Designing a minibinder against a response regulator receiver domain

The target is a response regulator receiver domain-containing protein from Verrucomicrobiota.

Target sequence: MENPFVLYVEDEPDDVVFMRLAFKKVGADERLHVLDDGQKAIDYLREAARAGRPPALILLDLNLPTVSGFDVLIWIRNQERLRHLPVLIFSSSGRIEDRVRAKDLGADDYALKPMSLAHFVGLAEEIVRQWLKPKADAAPPVTPPSRS

Starting binder sequence: MSLEERIEREVAGRRESFLERLEQRLREEGRPVTPEILEEFLERHDRALRRLLETGELDPDIPIDEELLEYADRAIIAQVGPGDKAIEEAIRQ

This is the structural model for those sequences.
Amino acid sequence: MENPFVLYVEDEPDDVVFMRLAFKKVGADERLHVLDDGQKAIDYLREAARAGRPPALILLDLNLPTVSGFDVLIWIRNQERLRHLPVLIFSSSGRIEDRVRAKDLGADDYALKPMSLAHFVGLAEEIVRQWLKPKADAAPPVTPPSRS
Amino acid sequence: MSLEERIEREVAGRRESFLERLEQRLREEGRPVTPEILEEFLERHDRALRRLLETGELDPDIPIDEELLEYADRAIIAQVGPGDKAIEEAIRQ
């Protein structure tokens, strides 16, 4: 049975460490797969689409050398099998023009890179909740367990 | 002692064990242990731990304990490989 995962495309080693720590803290570290290059991401996604196993979400840094995050996003949206792949931009850029461009190119959301681990954990929690729940979960929603 | 001095002491105190694990990983992957690789990954180690410890002082909700620091070490050392092996396996299946 399929286990959904996030593809994180990021070339900055420190941010990769923090994202892995965040996913570890939320119990989802095996659901985070990392590539450090935009062309590698394109090559991987082409094969994953052919094999019928795309990620549930791509978390995409804009500032990738040579093949940028914008280039990857444009490519994804031009692939029929991947047109609707959820793409969350994850960038250190607070520039309005980068956010507008990402939206115009079809990104589903734009997240500003935080400085603290707590904010990385918060993002990881949201990603797990929205995109990584098992599809075969038959249990109806229940009141959350008591905190203790 | 200042916060910055405490952080640098913690970072420095962890370098030897990090290098031992890095060297073991390089040998397991059949890669040479060179000063250039050791220096590159030591810089990654120092920078990431410094940031982690600095943010831990600012965030009361996520304590930076030994388990997290050891996981950070493993996450840095994993960057030695060609990429995430789970992705390669998923494609093959």
């Amino acid at each position: 049975m399929e286990n959904p995962f996030v593809l994180y495309v990021e070339d900055e080693p420190d941010d990769v460490v923090f994202m892995r720590l965040a996913f570890k803290k939320v119990g989802a570290d095996e659901r985070l797969h990392v590539l450090d290059d935009g062309q590698k991401a394109i090559d991987y996604l082409r094969e994953a689409a052919r094999a019928g196993r795309p990620p549930a979400l791509i978390l995409l840094d804009l500032n990738l050398p040579t093949v940028s995050g914008f280039d990857v996003l444009i490519w994804i949206r031009n692939q029929e099998r991947l047109r609707h792949l959820p793409v969350l931009i994850f960038s250190s850029s607070g520039r309005i023009e980068d956010r507008v461009r990402a939206k115009d190119l079809g990104a589903d959301d734009y997240a500003l890179k935080p400085m603290s681990l707590a904010h990385f954990v918060g993002l990881a929690e949201e990603i797990v909740r929205q995109w990584l729940k098992p599809k075969a979960d038959a249990a109806p929603p229940v009141t959350p367990p008591s905190r203790s | 002692m200042s916060l910055e001095e405490r952080i640098e002491r913690e970072v420095a105190g962890r370098r030897e064990s990090f290098l031992e694990r890095l060297e073991q990983r390089l040998r397991e992957e059949g890669r040479p242990v060179t000063p250039e690789i050791l220096e590159e990954f030591l810089e990654r180690h120092d920078r990431a731990l410094r940031r982690l410890l600095e943010t831990g002082e600012l965030d009361p909700d996520i304590p930076i304990d030994e388990e997290l620091l050891e996981y950070a070490d493993r996450a840095i050392i994993a960057q030695v490989g060609p990429g995430d092996k789970a992705i390669e396996e998923a494609i093959r299946q």

All structures and binding effects described here are computer predictions, not laboratory measurements.

Would editing the starting binder with L52F/I87F be expected to raise or lower binding? Lower it sharply, most likely. The binder's Leu52, in helix 2, lies against the target's Phe18 and Leu21, and its Ile87, in helix 4, against the target's His33 and Tyr44. The variant has no reliable placement on the target. Either ring may be too bulky for its site.

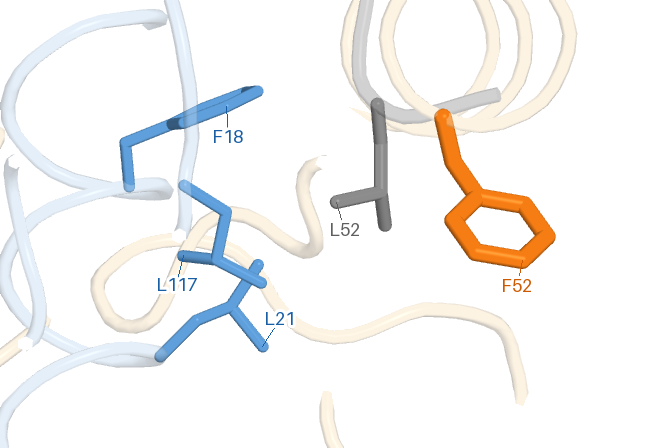
L52F overlaid on the earlier design's pose near target Phe18, Leu21 and Leu117, with the old side chain gray, the new one orange and target residues blue. Each close-up shows one of several predicted models, with close polar atoms joined by dashes; the text follows the consensus of the predictions, so the two can differ.

What is the verdict on Q79E/Q93R? Very detrimental, by prediction. The binder's Gln79, in helix 3, touches the target's Pro13 and hydrogen-bonds to its backbone, while the terminal Gln93 has no steady partner. No dependable complex emerges. Glutamate lacks glutamine's hydrogen-bond donor, a plausible cause, though the two edits cannot be separated.

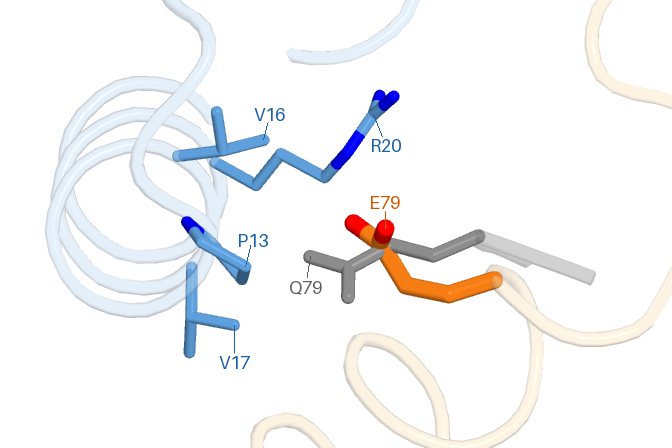
Q79E with target Pro13, Val16, Val17 and Arg20.

Does T55D/I62F improve recognition of the target? Yes, predicted recognition improves. In binder helix 2, Asp55 keeps threonine's contact with target Ser116 and adds a hydrogen bond to the backbone of Leu117, where a carboxylate suits the exposed amides at the start of a helix. In a binder loop, Ile62 touched target Leu117 and Ala118, whereas the larger Phe62 spans Lys25, Leu117 and Val121. Either edit could supply the gain, and both carry forward in the best design so far.

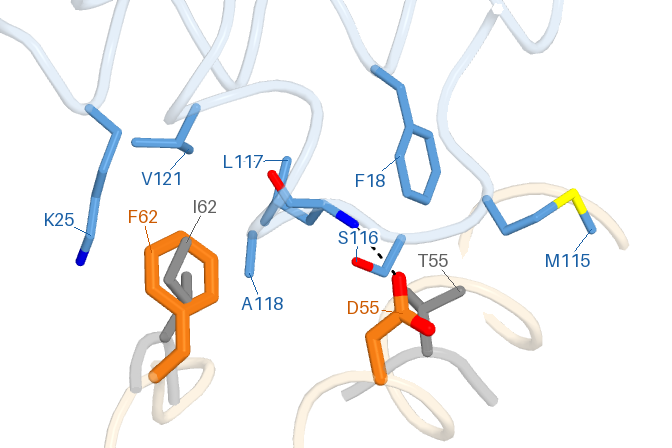
T55D and I62F with target Lys25, Ser116, Leu117, Ala118 and Val121.

Relative to the best design so far, would H45R/A86L raise or lower binding? The prediction is that it lowers it. Neither binder position, 45 in helix 2 or 86 in helix 4, holds a steady target contact before or after. Elsewhere the binder's Ala48 and Tyr71 actually gain contacts, so the interface does not explain the decline.

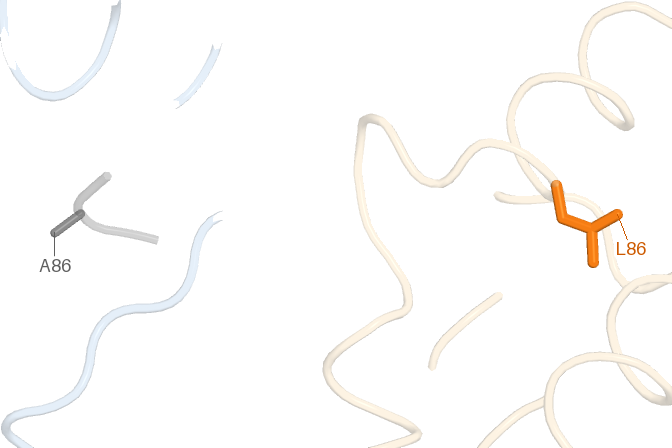
A86L, with the old binder overlaid on the new pose and no target residue near enough to draw.

What is the verdict on Y71E/I91R? Detrimental, as modelled. The binder's Tyr71, in helix 3, covers the target's Arg20, Leu21 and Lys24, but glutamate reaches only Lys24. In binder helix 4, Arg91 gives up isoleucine's contact with target Tyr44. The binder shifts, and its Phe62 comes away from the target. A charge that suits the basic neighbors seems a poor substitute for a broad ring, although Arg91 may share the blame.

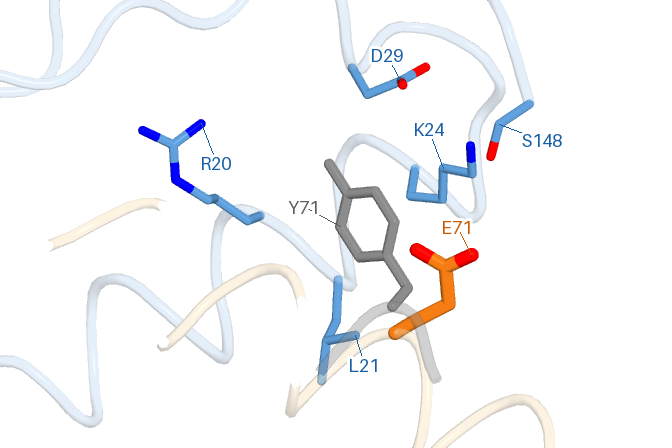
Y71E with target Arg20, Leu21, Lys24 and Asp29.

Does L68V/Y71R improve recognition? No, computed recognition worsens greatly. The binder's Leu68 and Tyr71, both in helix 3, rest on the target's Leu21, and the variant finds no trustworthy pose. Valine is shorter and less suited to helices, while arginine would bring positive charge toward target Arg20 and Lys24. Either could disrupt the patch.

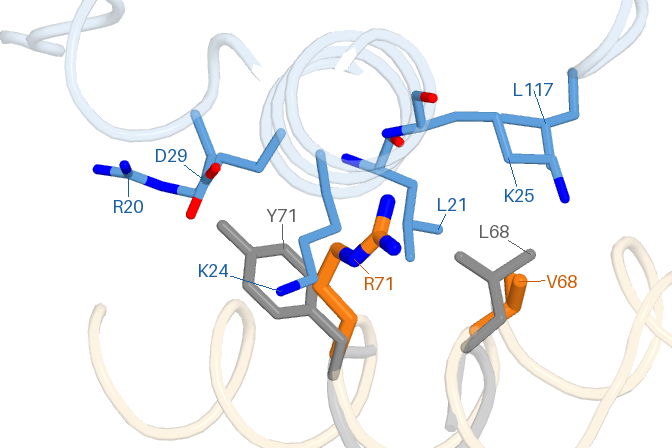
L68V and Y71R overlaid on the earlier design's pose near target Arg20, Leu21, Lys24 and Lys25.

Would R51M/L52F be expected to raise or lower binding? Lower it, most likely. In binder helix 2, Arg51 leans on target Phe18 and hydrogen-bonds to the backbone of Met115. Methionine keeps only the Phe18 contact. The binder's Phe52 touches the same target residues as leucine did, Phe18, Leu21 and Leu117. The lost hydrogen bond may be the cost, and the ring adds no new partner to offset it.

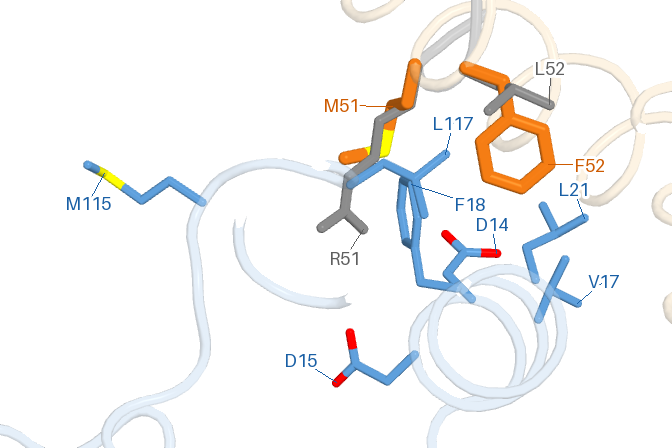
R51M and L52F with target Phe18, Leu21, Met115 and Leu117.

What is the verdict on A72V/I87L? Strongly detrimental, the prediction says. The binder's Ala72, in helix 3, touches target Leu21, and its Ile87 lies on target His33, Leu35 and Tyr44. The variant docks differently, with Val72 lacking a steady partner and Leu87 meeting the target's Ile96, outside the original site. Both edits are chemically mild, which suggests that exact shape matters at one or both positions.

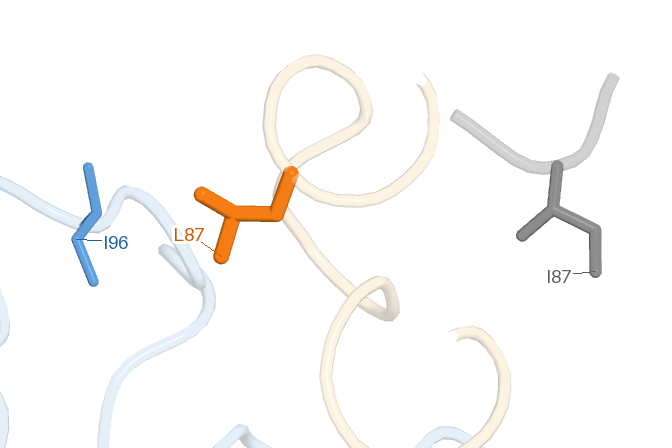
I87L near target Ile96, with the old binder overlaid on the new pose.

Does R51I/E88Y improve recognition? No, it is predicted to become much worse. The binder's Ile51 stays on target Phe18 but cannot make arginine's hydrogen bond to the Met115 backbone. In binder helix 4, Tyr88 reaches target Lys40, where glutamate had no steady contact. As with methionine, a purely nonpolar residue at 51 appears to do only part of arginine's job, though Tyr88 could also be harmful.

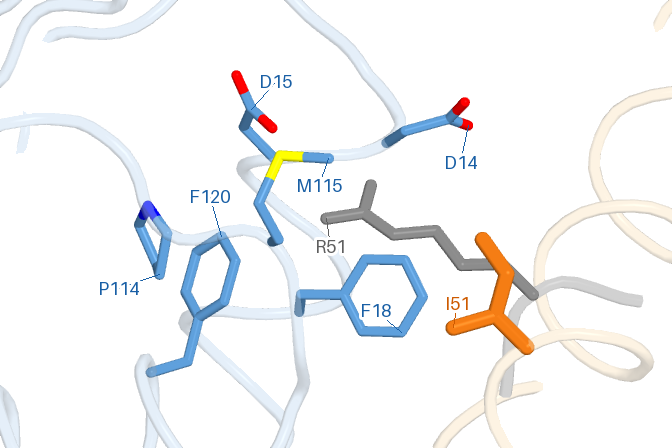
R51I with target Asp14, Asp15, Phe18 and Met115.

Would L52Q/E88K raise or lower binding? It is expected to lower it substantially. The binder's Leu52 sits among the target's Phe18, Leu21 and Leu117, while its Glu88 has no regular partner. The variant cannot be placed with confidence. Burying a polar amide among those oily side chains is the likelier problem, but the charge reversal at 88 is not ruled out.

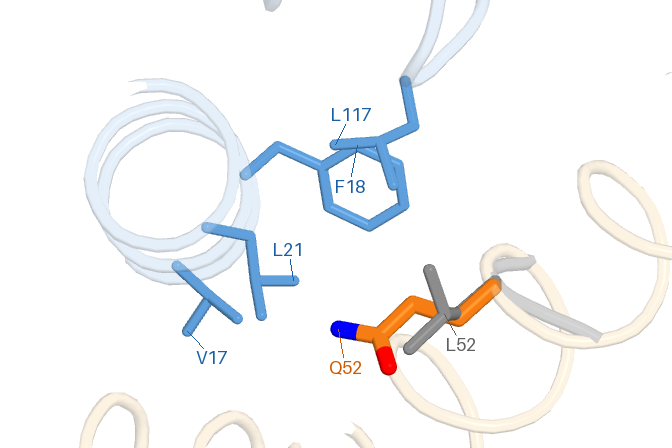
L52Q overlaid on the earlier design's pose near target Val17, Phe18, Leu21 and Leu117.

What is the verdict on P82E/A86L? Beneficial, by prediction. Neither of the binder's original residues held a steady contact. Glu82, in the loop before helix 4, now forms a salt bridge with target Arg20, touches Val34 and makes a backbone hydrogen bond to Lys40. The binder's Leu86 settles on target His33, Leu35 and Tyr44. Nearby, binder Asp84 pairs with target Lys40, and binder Tyr71 gains a hydrogen bond to target Asp29. Since Leu86 found no partner alongside H45R, it may need the altered loop to reach the target. Both edits join the best design so far.

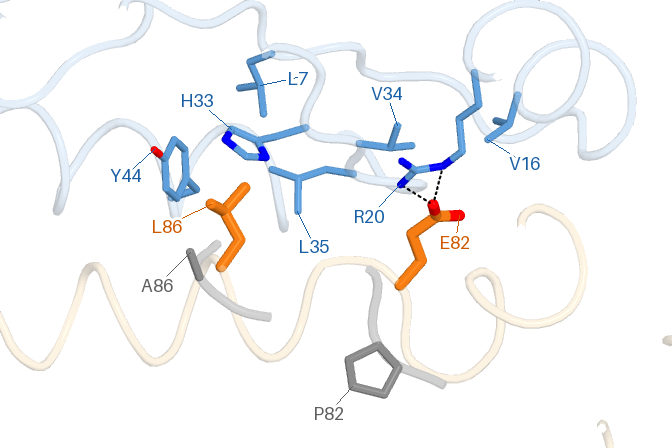
P82E and A86L with target Arg20, His33, Val34, Leu35 and Tyr44.

Does I64F/A72L improve recognition? No, modelled recognition falls steeply. The binder's loop residue Ile64 only grazes target Leu117, and phenylalanine makes no steady contact. The binder's Leu72 still touches target Leu21, but binder Arg51 loses a salt bridge to target Asp15, and binder Arg74 ends up near the like-charged target Lys24. Together with the valine variant, this hints that position 72 has little room beyond alanine.

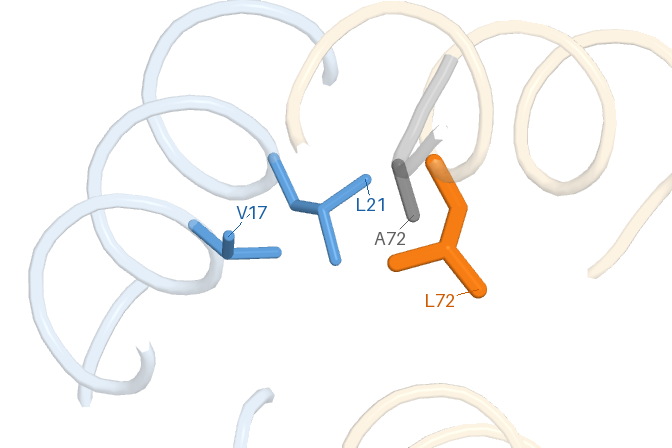
A72L with target Val17 and Leu21.

Would R44E/Y71F be expected to raise or lower binding? Lower it, most likely. In binder helix 2, Glu44 touches target Pro13 as arginine did, but puts negative charge near the target's acidic Glu12, Asp14 and Asp15. The binder's Phe71 still covers target Arg20, Leu21 and Lys24, yet without a hydroxyl it loses the hydrogen bond to Asp29. Either change could account for the drop.

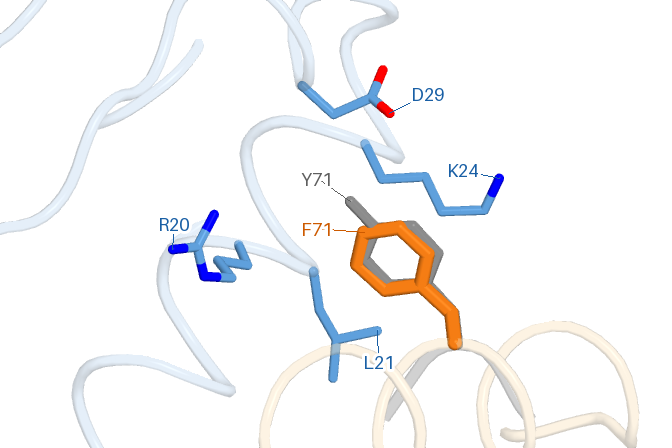
Y71F with target Arg20, Leu21, Lys24 and Asp29.

What is the verdict on L52F/E82Y? Highly detrimental, as computed. The binder's Phe52 adds target Val17 and Leu117 to leucine's contacts with Phe18 and Leu21. Its Tyr82 lies against target Val16, Val34 and Asp36, but forfeits the Arg20 salt bridge and the hydrogen bond to Lys40. Binder Ile87 also leaves target Tyr44. The extra packing apparently cannot repay these losses, and Phe52 may itself be crowding the site.

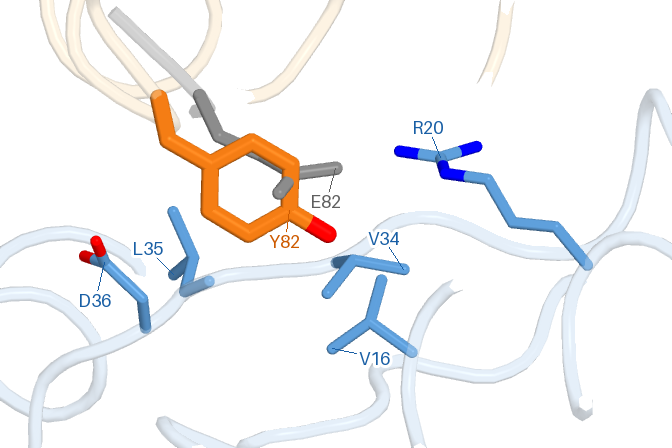
E82Y with target Val16, Arg20, Val34 and Asp36.

Does F62Y/L86H improve recognition? No, predicted recognition worsens. The binder's Tyr62 retains phenylalanine's contacts with target Lys25, Ala118 and Val121, and its His86 retains leucine's with His33, Leu35 and Tyr44. The unchanged partners offer no explanation, though both edits add polar atoms that may be costly to bury.

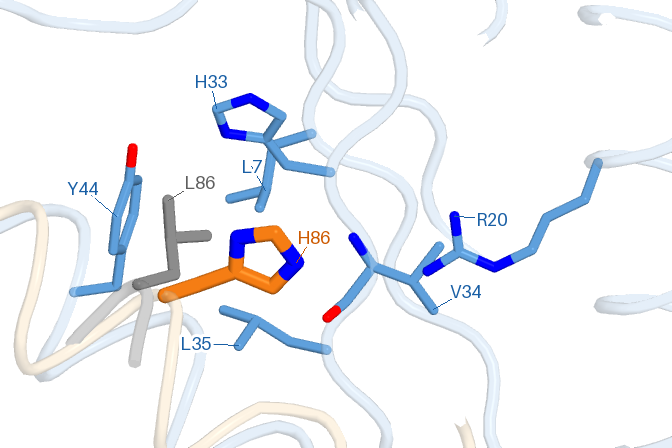
L86H with target His33, Val34, Leu35 and Tyr44.

Would Y71F/A90I raise or lower binding? The expectation is a large decrease. The binder's Phe71 again loses target Asp29. In binder helix 4, Ala90 touches target Tyr44 and makes a backbone hydrogen bond to Arg50, while isoleucine does neither. Binder Glu82 also loses its hold on target Val34 and Lys40. The branched side chain may dislodge this end of the binder, though its effect is not isolated.

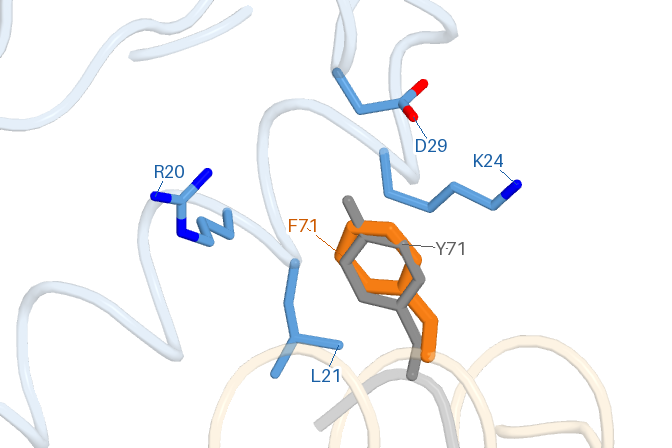
Y71F beside target Arg20, Leu21, Lys24 and Asp29.

What is the verdict on R44M/R51Y? Severely detrimental, by prediction. The binder's Met44 keeps the contact with target Pro13. Its Tyr51 keeps Phe18 but loses arginine's contact with Asp14 and salt bridge to Asp15, and binder Asp55 detaches from target Ser116 and Leu117. Removing two positive charges opposite an acidic patch is a likely cause.

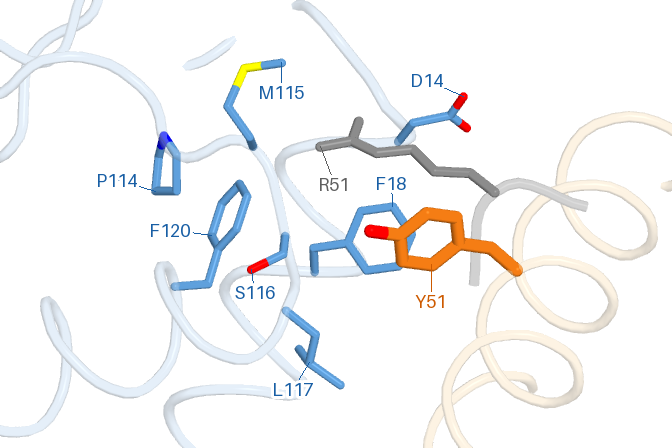
R51Y with target Asp14, Phe18, Ser116 and Leu117.

The best design overall carries T55D/I62F/P82E/A86L. It has a confidently modelled interface and is predicted to bind far better than the starting binder.

Final binder sequence: MSLEERIEREVAGRRESFLERLEQRLREEGRPVTPEILEEFLERHDRALRRLLEDGELDPDFPIDEELLEYADRAIIAQVGEGDKLIEEAIRQ

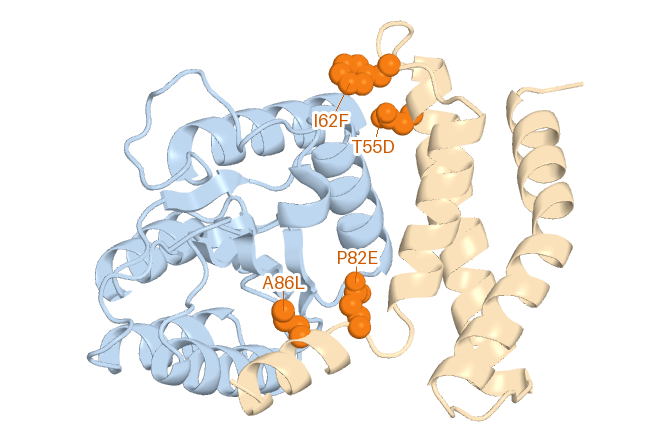
The final complex, with the target pale blue, the binder pale orange and side chains that differ from the start as orange spheres.

Because the edits came in pairs, single-position preferences are inferences. The predictions favor a nonpolar center over the target's Val17, Phe18 and Leu21, supplied by the binder's Leu52 and Leu68 and its small Ala48, Ala72 and Ala75. Binder Tyr71 adds a ring across target Arg20, Leu21 and Lys24 and a hydroxyl for Asp29.

Around that center, they favor matched charges and hydrogen bonds. Binder Arg47 and Arg51 pair with target Glu12, Asp14 and Asp15, while Arg44 and Gln79 meet target Pro13. Binder Glu67, Glu82 and Asp84 pair with target Lys24, Arg20 and Lys40, respectively. On one flank, the binder's Asp55 bonds to the target's Leu117 backbone and its Phe62 covers target Lys25, Ala118 and Val121. On the other, binder Leu86, Ile87 and a small Ala90 fit the surface around target His33, Leu35 and Tyr44.

In the binder, the predictions argue against removing the arginines at 44 and 51, replacing Tyr71, reshaping Leu52 or Ile87, enlarging Ala72 or Ala90, losing the acid at 82, or making positions 52, 62 or 86 more polar.